The target was the ComK protein from Aneurinibacillus.

Target sequence: MTELLPKTKAVEMFMLYGHLFHPGQLQGRGEITVLYIGPEEYYTECTVTQFCKRLIRECHIDEELVRRFARETLGQRKHVPLILQRDFVLIPFGYPGFSNPYHRTVYACHSSVETYTVNSEDSLCTLVLRDRHTFELACSRRQLMRQLRNAEHVRNRYITRSRPPLN

Starting minibinder sequence: MVIRVDVDDDSATFYFEDGETVKLDLKEKTKRISDVESITIKDRGDHYRFVIRYKDGSPYLQVVPKN

Computed backbone of the complex, before any changes:
């Protein structure tokens, strides 16, 4: 299966062109992370929590400090966006179909979100992402807007406290 | 195209026009086949991608290799 990547390769490619990752299952093998990278979809054999930890490690930052920064910025303790680099913010959303608590989150890159739509019942939002990807979230417009706003707030505080780029 | 679906307590078997069959395991601790609202199937050449949507809105994606 050419779409099944080694974890190290998946991290390298996601760092460059990643848009979103979410839980999945590979029949006969176990839990996988589904990855939207560039215009394609790939898989890697780990939970979304494990994949998220690998991304944080690749950015050479401490996971607890990343989470603390978001919590202090927003004054909230749960479902906080994670800023890994200036333009690399991971927005968490619920993915409640799996029993494994480490496999129940979708992470979308803030910079990859172009727009969204909401169904007539205000129970399903569709993210429209770069490279023509779409992803359905079981949430209301209010829930989606709060997460997008939280991500923007965390990014703005990060930039305000960061050394300006040279050009 | 799917022409027949056989279901039991915790799985569904899909029969395709070309004679291919695919068995999908739907068992989770808190989910039953009666809780399924829809299933979307995408053929990727060497595997199928099933997106299961439960009635409570919960999604579940399963990748099924072809034989």
């Amino acid at each position: 299966m050419t779409e099944l990547l080694p974890k190290t390769k998946a991290v390298e490619m996601f760092m460059l062109y990643g848009h979103l990752f979410h839980p999945g299952q590979l029949q006969g093998r176990g839990e996988i992370t589904v990855l939207y990278i560039g215009p394609e979809e790939y898989y890697t054999e780990c939970t979304v929590t494990q994949f998220c930890k690998r991304l944080i490690r690749e950015c050479h930052i401490d996971e607890e400090l990343v989470r603390r920064f978001a919590r202090e910025t927003l004054g909230q303790r749960k479902h906080v966006p994670l800023i890994l680099q200036r333009d690399f913010v991971l927005i968490p959303f619920g993915y409640p179909g799996f029993s494994n608590p480490y496999h129940r989150t979708v992470y979308a890159c803030h910079s990859s979100v172009e727009t969204y739509t909401v169904n007539s019942e205000d129970s399903l939002c569709t993210l429209v992402l770069r490279d023509r990807h779409t992803f359905e979230l079981a949430c209301s417009r209010r829930q989606l807007m709060r997460q997008l706003r939280n991500a923007e707030h965390v990014r703005n505080r990060y930039i305000t406290r960061s050394r300006p780029p040279l050009n | 195209m799917v022409i027949r679906v056989d279901v039991d307590d915790d799985s569904a078997t899909f029969y395709f026009e070309d004679g291919e069959t695919v068995k999908l395991d739907l068992k989770e601790k808190t989910k039953r086949i009666s809780d399924v609202e829809s299933i979307t199937i995408k053929d990727r050449g060497d595997h199928y991608r099933f997106v299961i949507r439960y009635k409570d809105g919960s999604p579940y994606l399963q990748v099924v290799p072809k034989n």

All structures and binding effects described here were predicted from computer models, not measured.

The first step made Arg44→Trp + Arg53→Lys + Pro59→Glu in the binder. The arginines had formed salt bridges with target Glu3 and Glu136, respectively, and the proline had rested against target Tyr95 and Pro96. The variant was predicted to engage ComK far less strongly than the incumbent, the starting design. No reliable pose emerged, and no single substitution could be blamed.

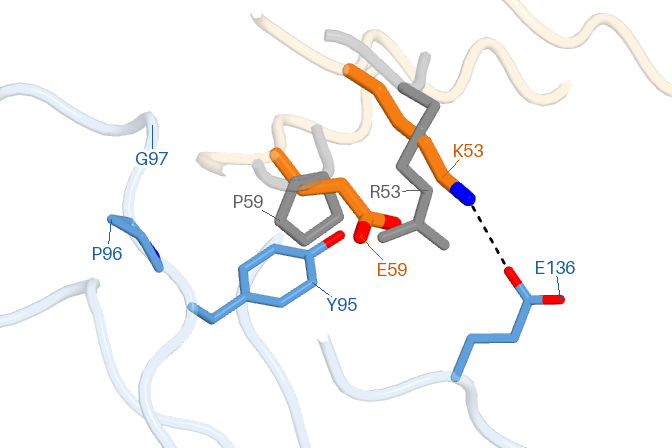
Pro59→Glu and Arg53→Lys near target Tyr95, Pro96 and Glu136, with old side chains gray, new ones orange and target residues blue. Each close-up shows one of several predicted models, with close polar atoms joined by dashes; the text follows the consensus of the predictions, so the two can differ.

Next came Leu24→Glu + Arg49→His + Val64→Leu. Leu24 had grazed target Gln27 and Val64 had packed against it, while Arg49 had bridged target Glu3 and Glu41 and hydrogen-bonded to Tyr43. Carrying these, the modelled complex appeared much less stable and had no dependable arrangement. Losing a positive charge beside two glutamates may have contributed.

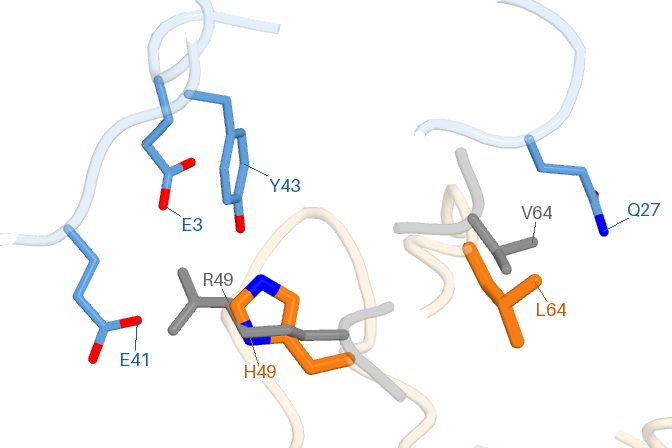
Arg49→His and Val64→Leu, overlaid on the earlier pose, with target Glu3, Gln27, Glu41 and Tyr43.

His47→Leu replaced a strand residue that touched target Met1 and Tyr43 and hydrogen-bonded to the latter. Introducing it brought a decline in predicted binding. Leucine kept both packing contacts but could not form the hydrogen bond, suggesting that the polar ring mattered.

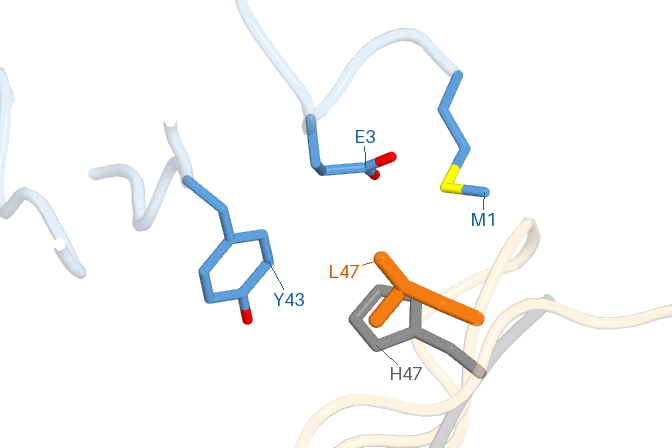
His47→Leu with target Met1, Glu3 and Tyr43.

Leu61→Val shortened a side chain on the binder's last strand that lay against target His22 and Gly24. Predicted binding stayed level, and the incumbent was retained. Valine exchanged Gly24 for target Val34 and preserved the backbone pairing with Gln25, apparently an even trade.

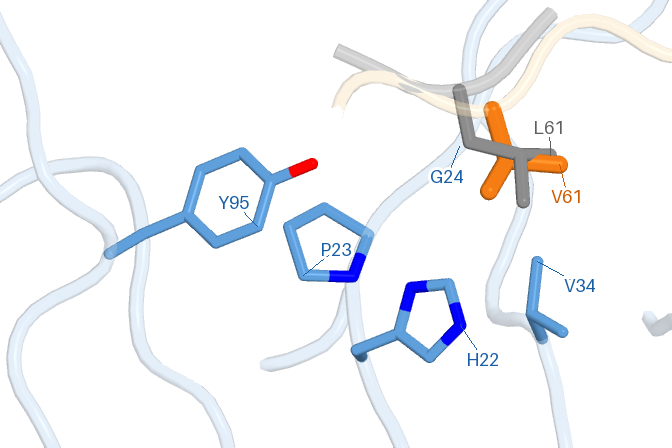
Leu61→Val with target His22, Gly24 and Val34.

Arg53→Asn altered the strand residue paired with target Glu136. Modelled in complex, this variant was seemingly a weaker binder. Short, neutral asparagine found no lasting partner, so the salt bridge had probably been useful.

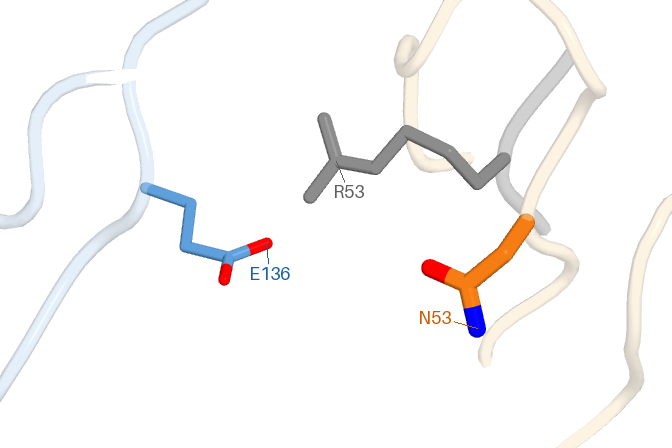
Arg53→Asn with target Glu136.

Pro59→Val changed the residue lying against the target loop at Tyr95 and Pro96. The variant was predicted to engage ComK more strongly and became the incumbent. Valine only brushed that loop, while binder Asp25 gained contacts with target Gln27. Unlike proline, valine has a backbone NH and may have suited the strand better, although the contacts did not establish this.

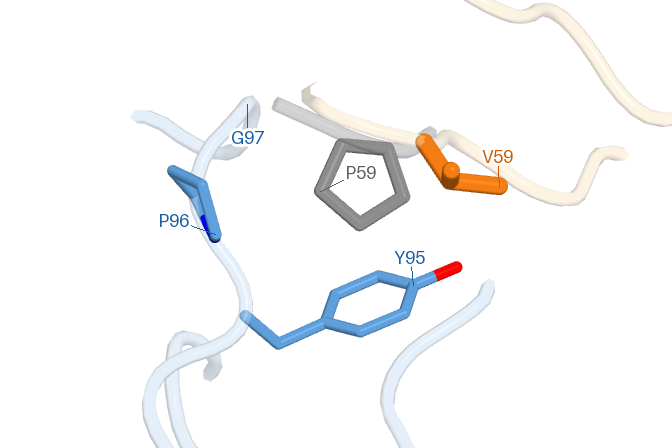
Pro59→Val with target Tyr95, Pro96 and Gly97.

Val63→Ile enlarged a residue that had nestled among target Met1, Leu26, Ile32 and Tyr43 and paired its backbone with Gln25 and Gln27. Carrying it, the modelled complex appeared about as stable as the incumbent, which was kept. Isoleucine preserved the pairing and most of the packing, so either branched side chain seemed acceptable.

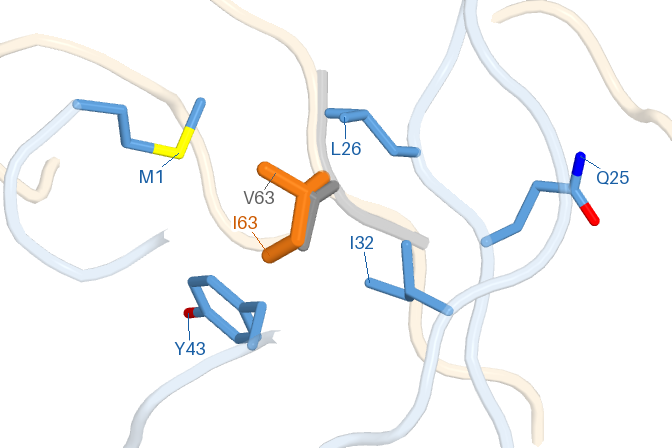
Val63→Ile with target Met1, Leu26, Ile32 and Tyr43.

Leu61→Val was then repeated in the Val59 background, where leucine touched target His22 and Val34. This time, introducing it produced a decline in computed binding. Valine kept His22 but lost Val34, implying that the value of leucine's reach depended on the surrounding design.

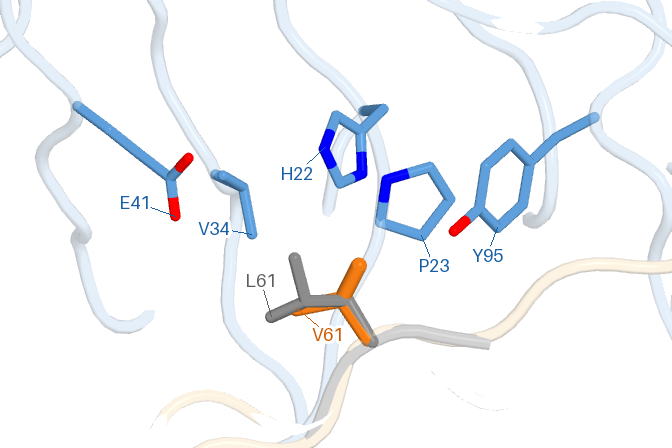
Leu61→Val with target His22, Pro23 and Val34.

The following step combined Arg44→Pro + Leu61→Phe + Pro65→Ile. The original residues had contacted target Glu3, the His22 and Val34 pair, and Leu26, respectively. Predicted binding dropped sharply, and no credible pose remained. A constrained loop, a lost charge or crowding by the aromatic ring could each have been responsible.

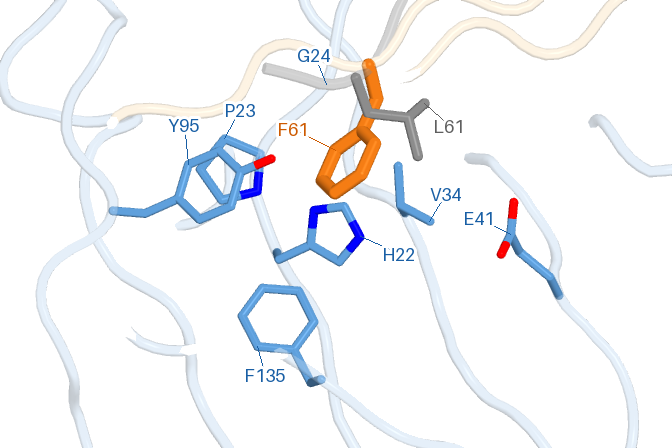
Leu61→Phe, overlaid on the earlier pose, with target His22, Gly24 and Val34.

Gln62→Leu replaced an amide that lay against target Gln25 and Gln27 and hydrogen-bonded to the latter. The modelled variant was seemingly a weaker binder. Leucine still touched both glutamines, but the hydrogen bond disappeared, as did binder Asp25's contacts with Gln27. This polar patch probably favored a polar partner.

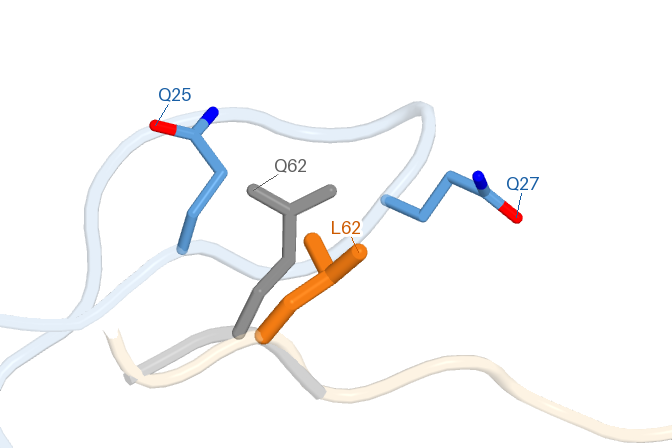
Gln62→Leu with target Gln25 and Gln27.

Lys31→Arg concerned a binder loop residue with no persistent target contact. The variant was predicted to engage ComK more strongly and was carried forward. Arginine merely skimmed target Ser99, but binder Glu28 gained hydrogen bonds to target Gln25 and Gly28, and binder Lys29 met Gln25. The benefit may therefore have come from repositioning the loop.

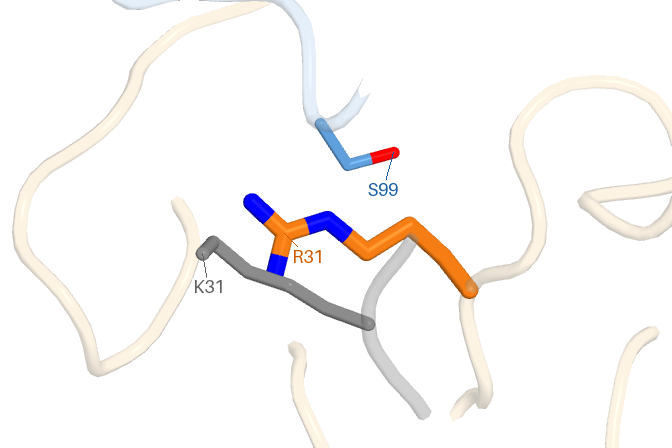
Lys31→Arg with target Ser99, the old binder overlaid on the new pose.

His47→Phe exchanged the ring that now touched target Met1, Glu3 and Tyr43 and still hydrogen-bonded to Tyr43. Carrying it, the modelled complex appeared far less stable. Phenylalanine lay against target Thr2 and Glu41 instead, and binder Arg44 lost its salt bridge. As with leucine, the missing hydrogen bond was a plausible cause.

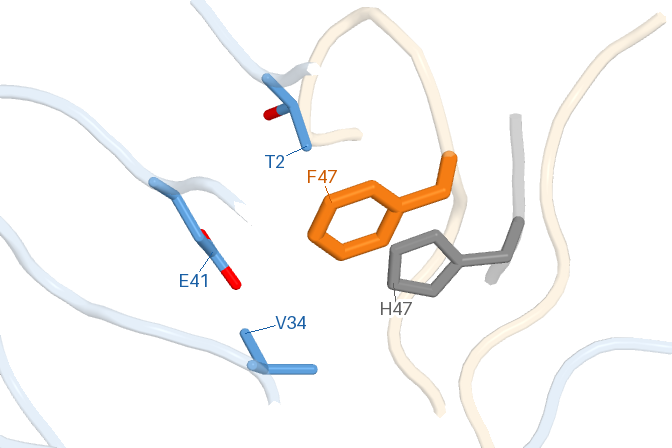
His47→Phe with target Thr2, Val34 and Glu41, the old binder overlaid on the new pose.

Thr30→Gly removed a binder loop side chain that had no regular partner on ComK. Introducing it caused a large decline in predicted binding and left the pose uncertain. Direct contacts did not explain this, though glycine may have made the loop too flexible.

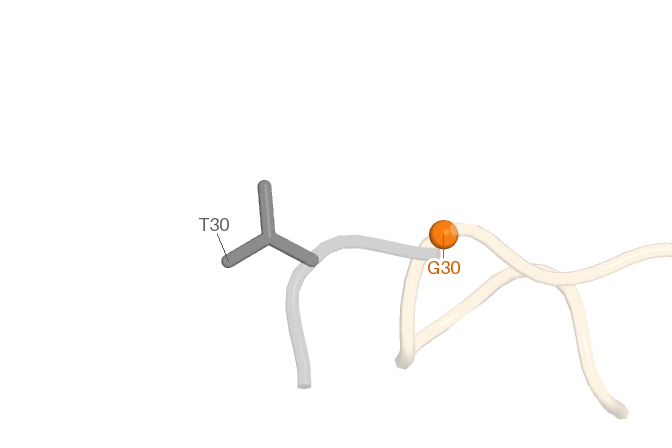
Thr30→Gly, with no target residue close enough to draw.

Lys29→Gln + Asp46→Ser + Ser58→Ala followed. Lys29 had touched target Gln25, and Ser58 had grazed target Pro96 and Gly97. Asp46 had contacted target Met1 and the Thr2 backbone while sitting near the like-charged Glu3. Predicted binding rose, making this variant the incumbent. Ser46 hydrogen-bonded to Glu3, Ala58 met target Phe98, and Gln29 had no stable partner, while binder Arg44 switched from Glu3 to Glu41 and Tyr43. Relief of charge repulsion was a plausible explanation, but no substitution was tested alone.

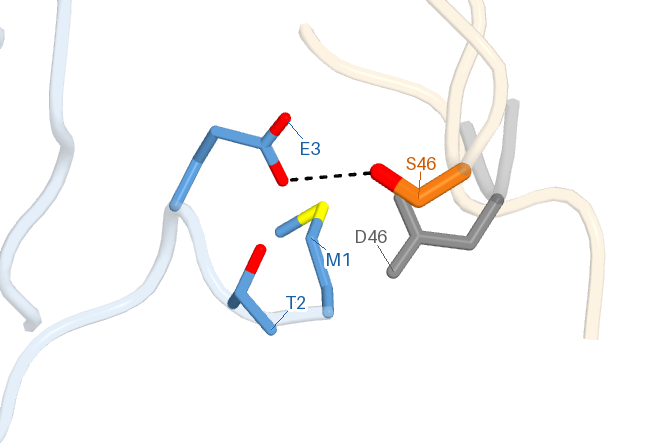
Asp46→Ser with target Met1, Thr2 and Glu3.

In Arg44→Tyr + Arg49→Tyr + Ala58→Leu, both arginines had formed salt bridges with target Glu41, and the alanine had touched target Phe98. The modelled variant was seemingly a much weaker binder. Leu58 added target Gly97, but Tyr44 touched only Thr2, Tyr49 made glancing contacts, and binder Ser46 and His47 left Met1. Neutral rings probably could not replace the charges facing Glu41.

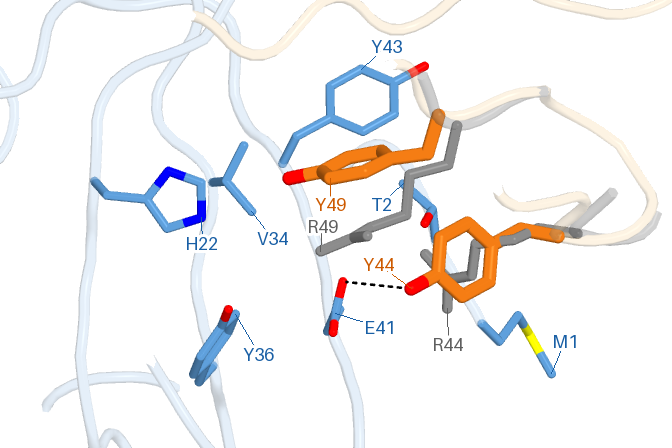
Arg44→Tyr and Arg49→Tyr with target Met1, Thr2, Glu41 and Tyr43.

Another step made Lys23→Ile + His47→Phe + Gln62→Ile. Lys23 had bonded to target Gln27 through its backbone, while His47 and Gln62 had used their side chains to hydrogen-bond to target Tyr43 and Gln27, respectively. The variant was predicted to engage ComK less strongly than the incumbent. Ile23 kept the backbone bond and Phe47 retained histidine's packing, but both side-chain hydrogen bonds vanished, consistent with the earlier losses at positions 47 and 62.

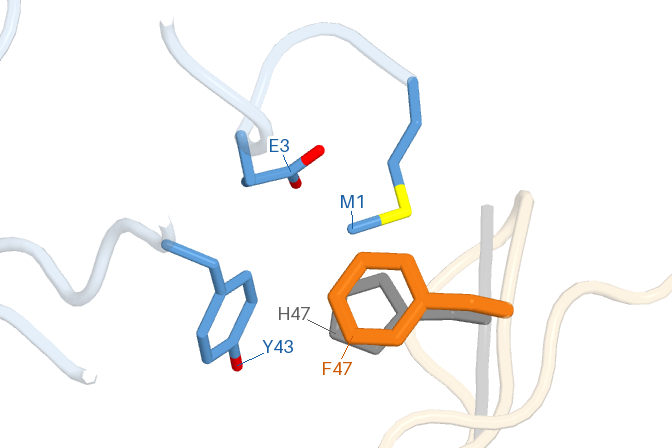
His47→Phe with target Met1, Glu3 and Tyr43.

The best design thus carried Lys29→Gln + Lys31→Arg + Asp46→Ser + Ser58→Ala + Pro59→Val. It had a confidently modelled interface and was predicted to bind far better than the starting design.

Final sequence: MVIRVDVDDDSATFYFEDGETVKLDLKEQTRRISDVESITIKDRGSHYRFVIRYKDGAVYLQVVPKN

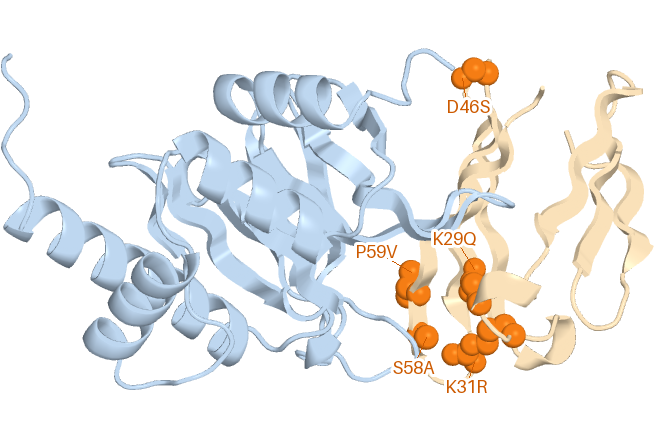
The final complex, with the target pale blue, the binder pale orange and side chains differing from the start as orange spheres.

Overall, the predictions favored a binder strand whose backbone paired with target Gln25 and Gln27 through positions 61 and 63. Along it, leucine was the safer choice at 61, valine or isoleucine served at 63, and valine was preferred to proline at 59. Polar partners were favored at 62, where glutamine bonded to target Gln27, and at 47, where histidine bonded to target Tyr43. The acidic surface appeared to suit arginines at 44 and 49 facing Glu41 and at 53 facing Glu136, and possibly a neutral serine at 46 beside Glu3. In the binder's loop, Arg31 and Thr30 were favored despite little direct contact. The predictions argued against hydrophobic replacements at 47 and 62, glycine at 30, and removing the positive charges opposite the target's glutamates.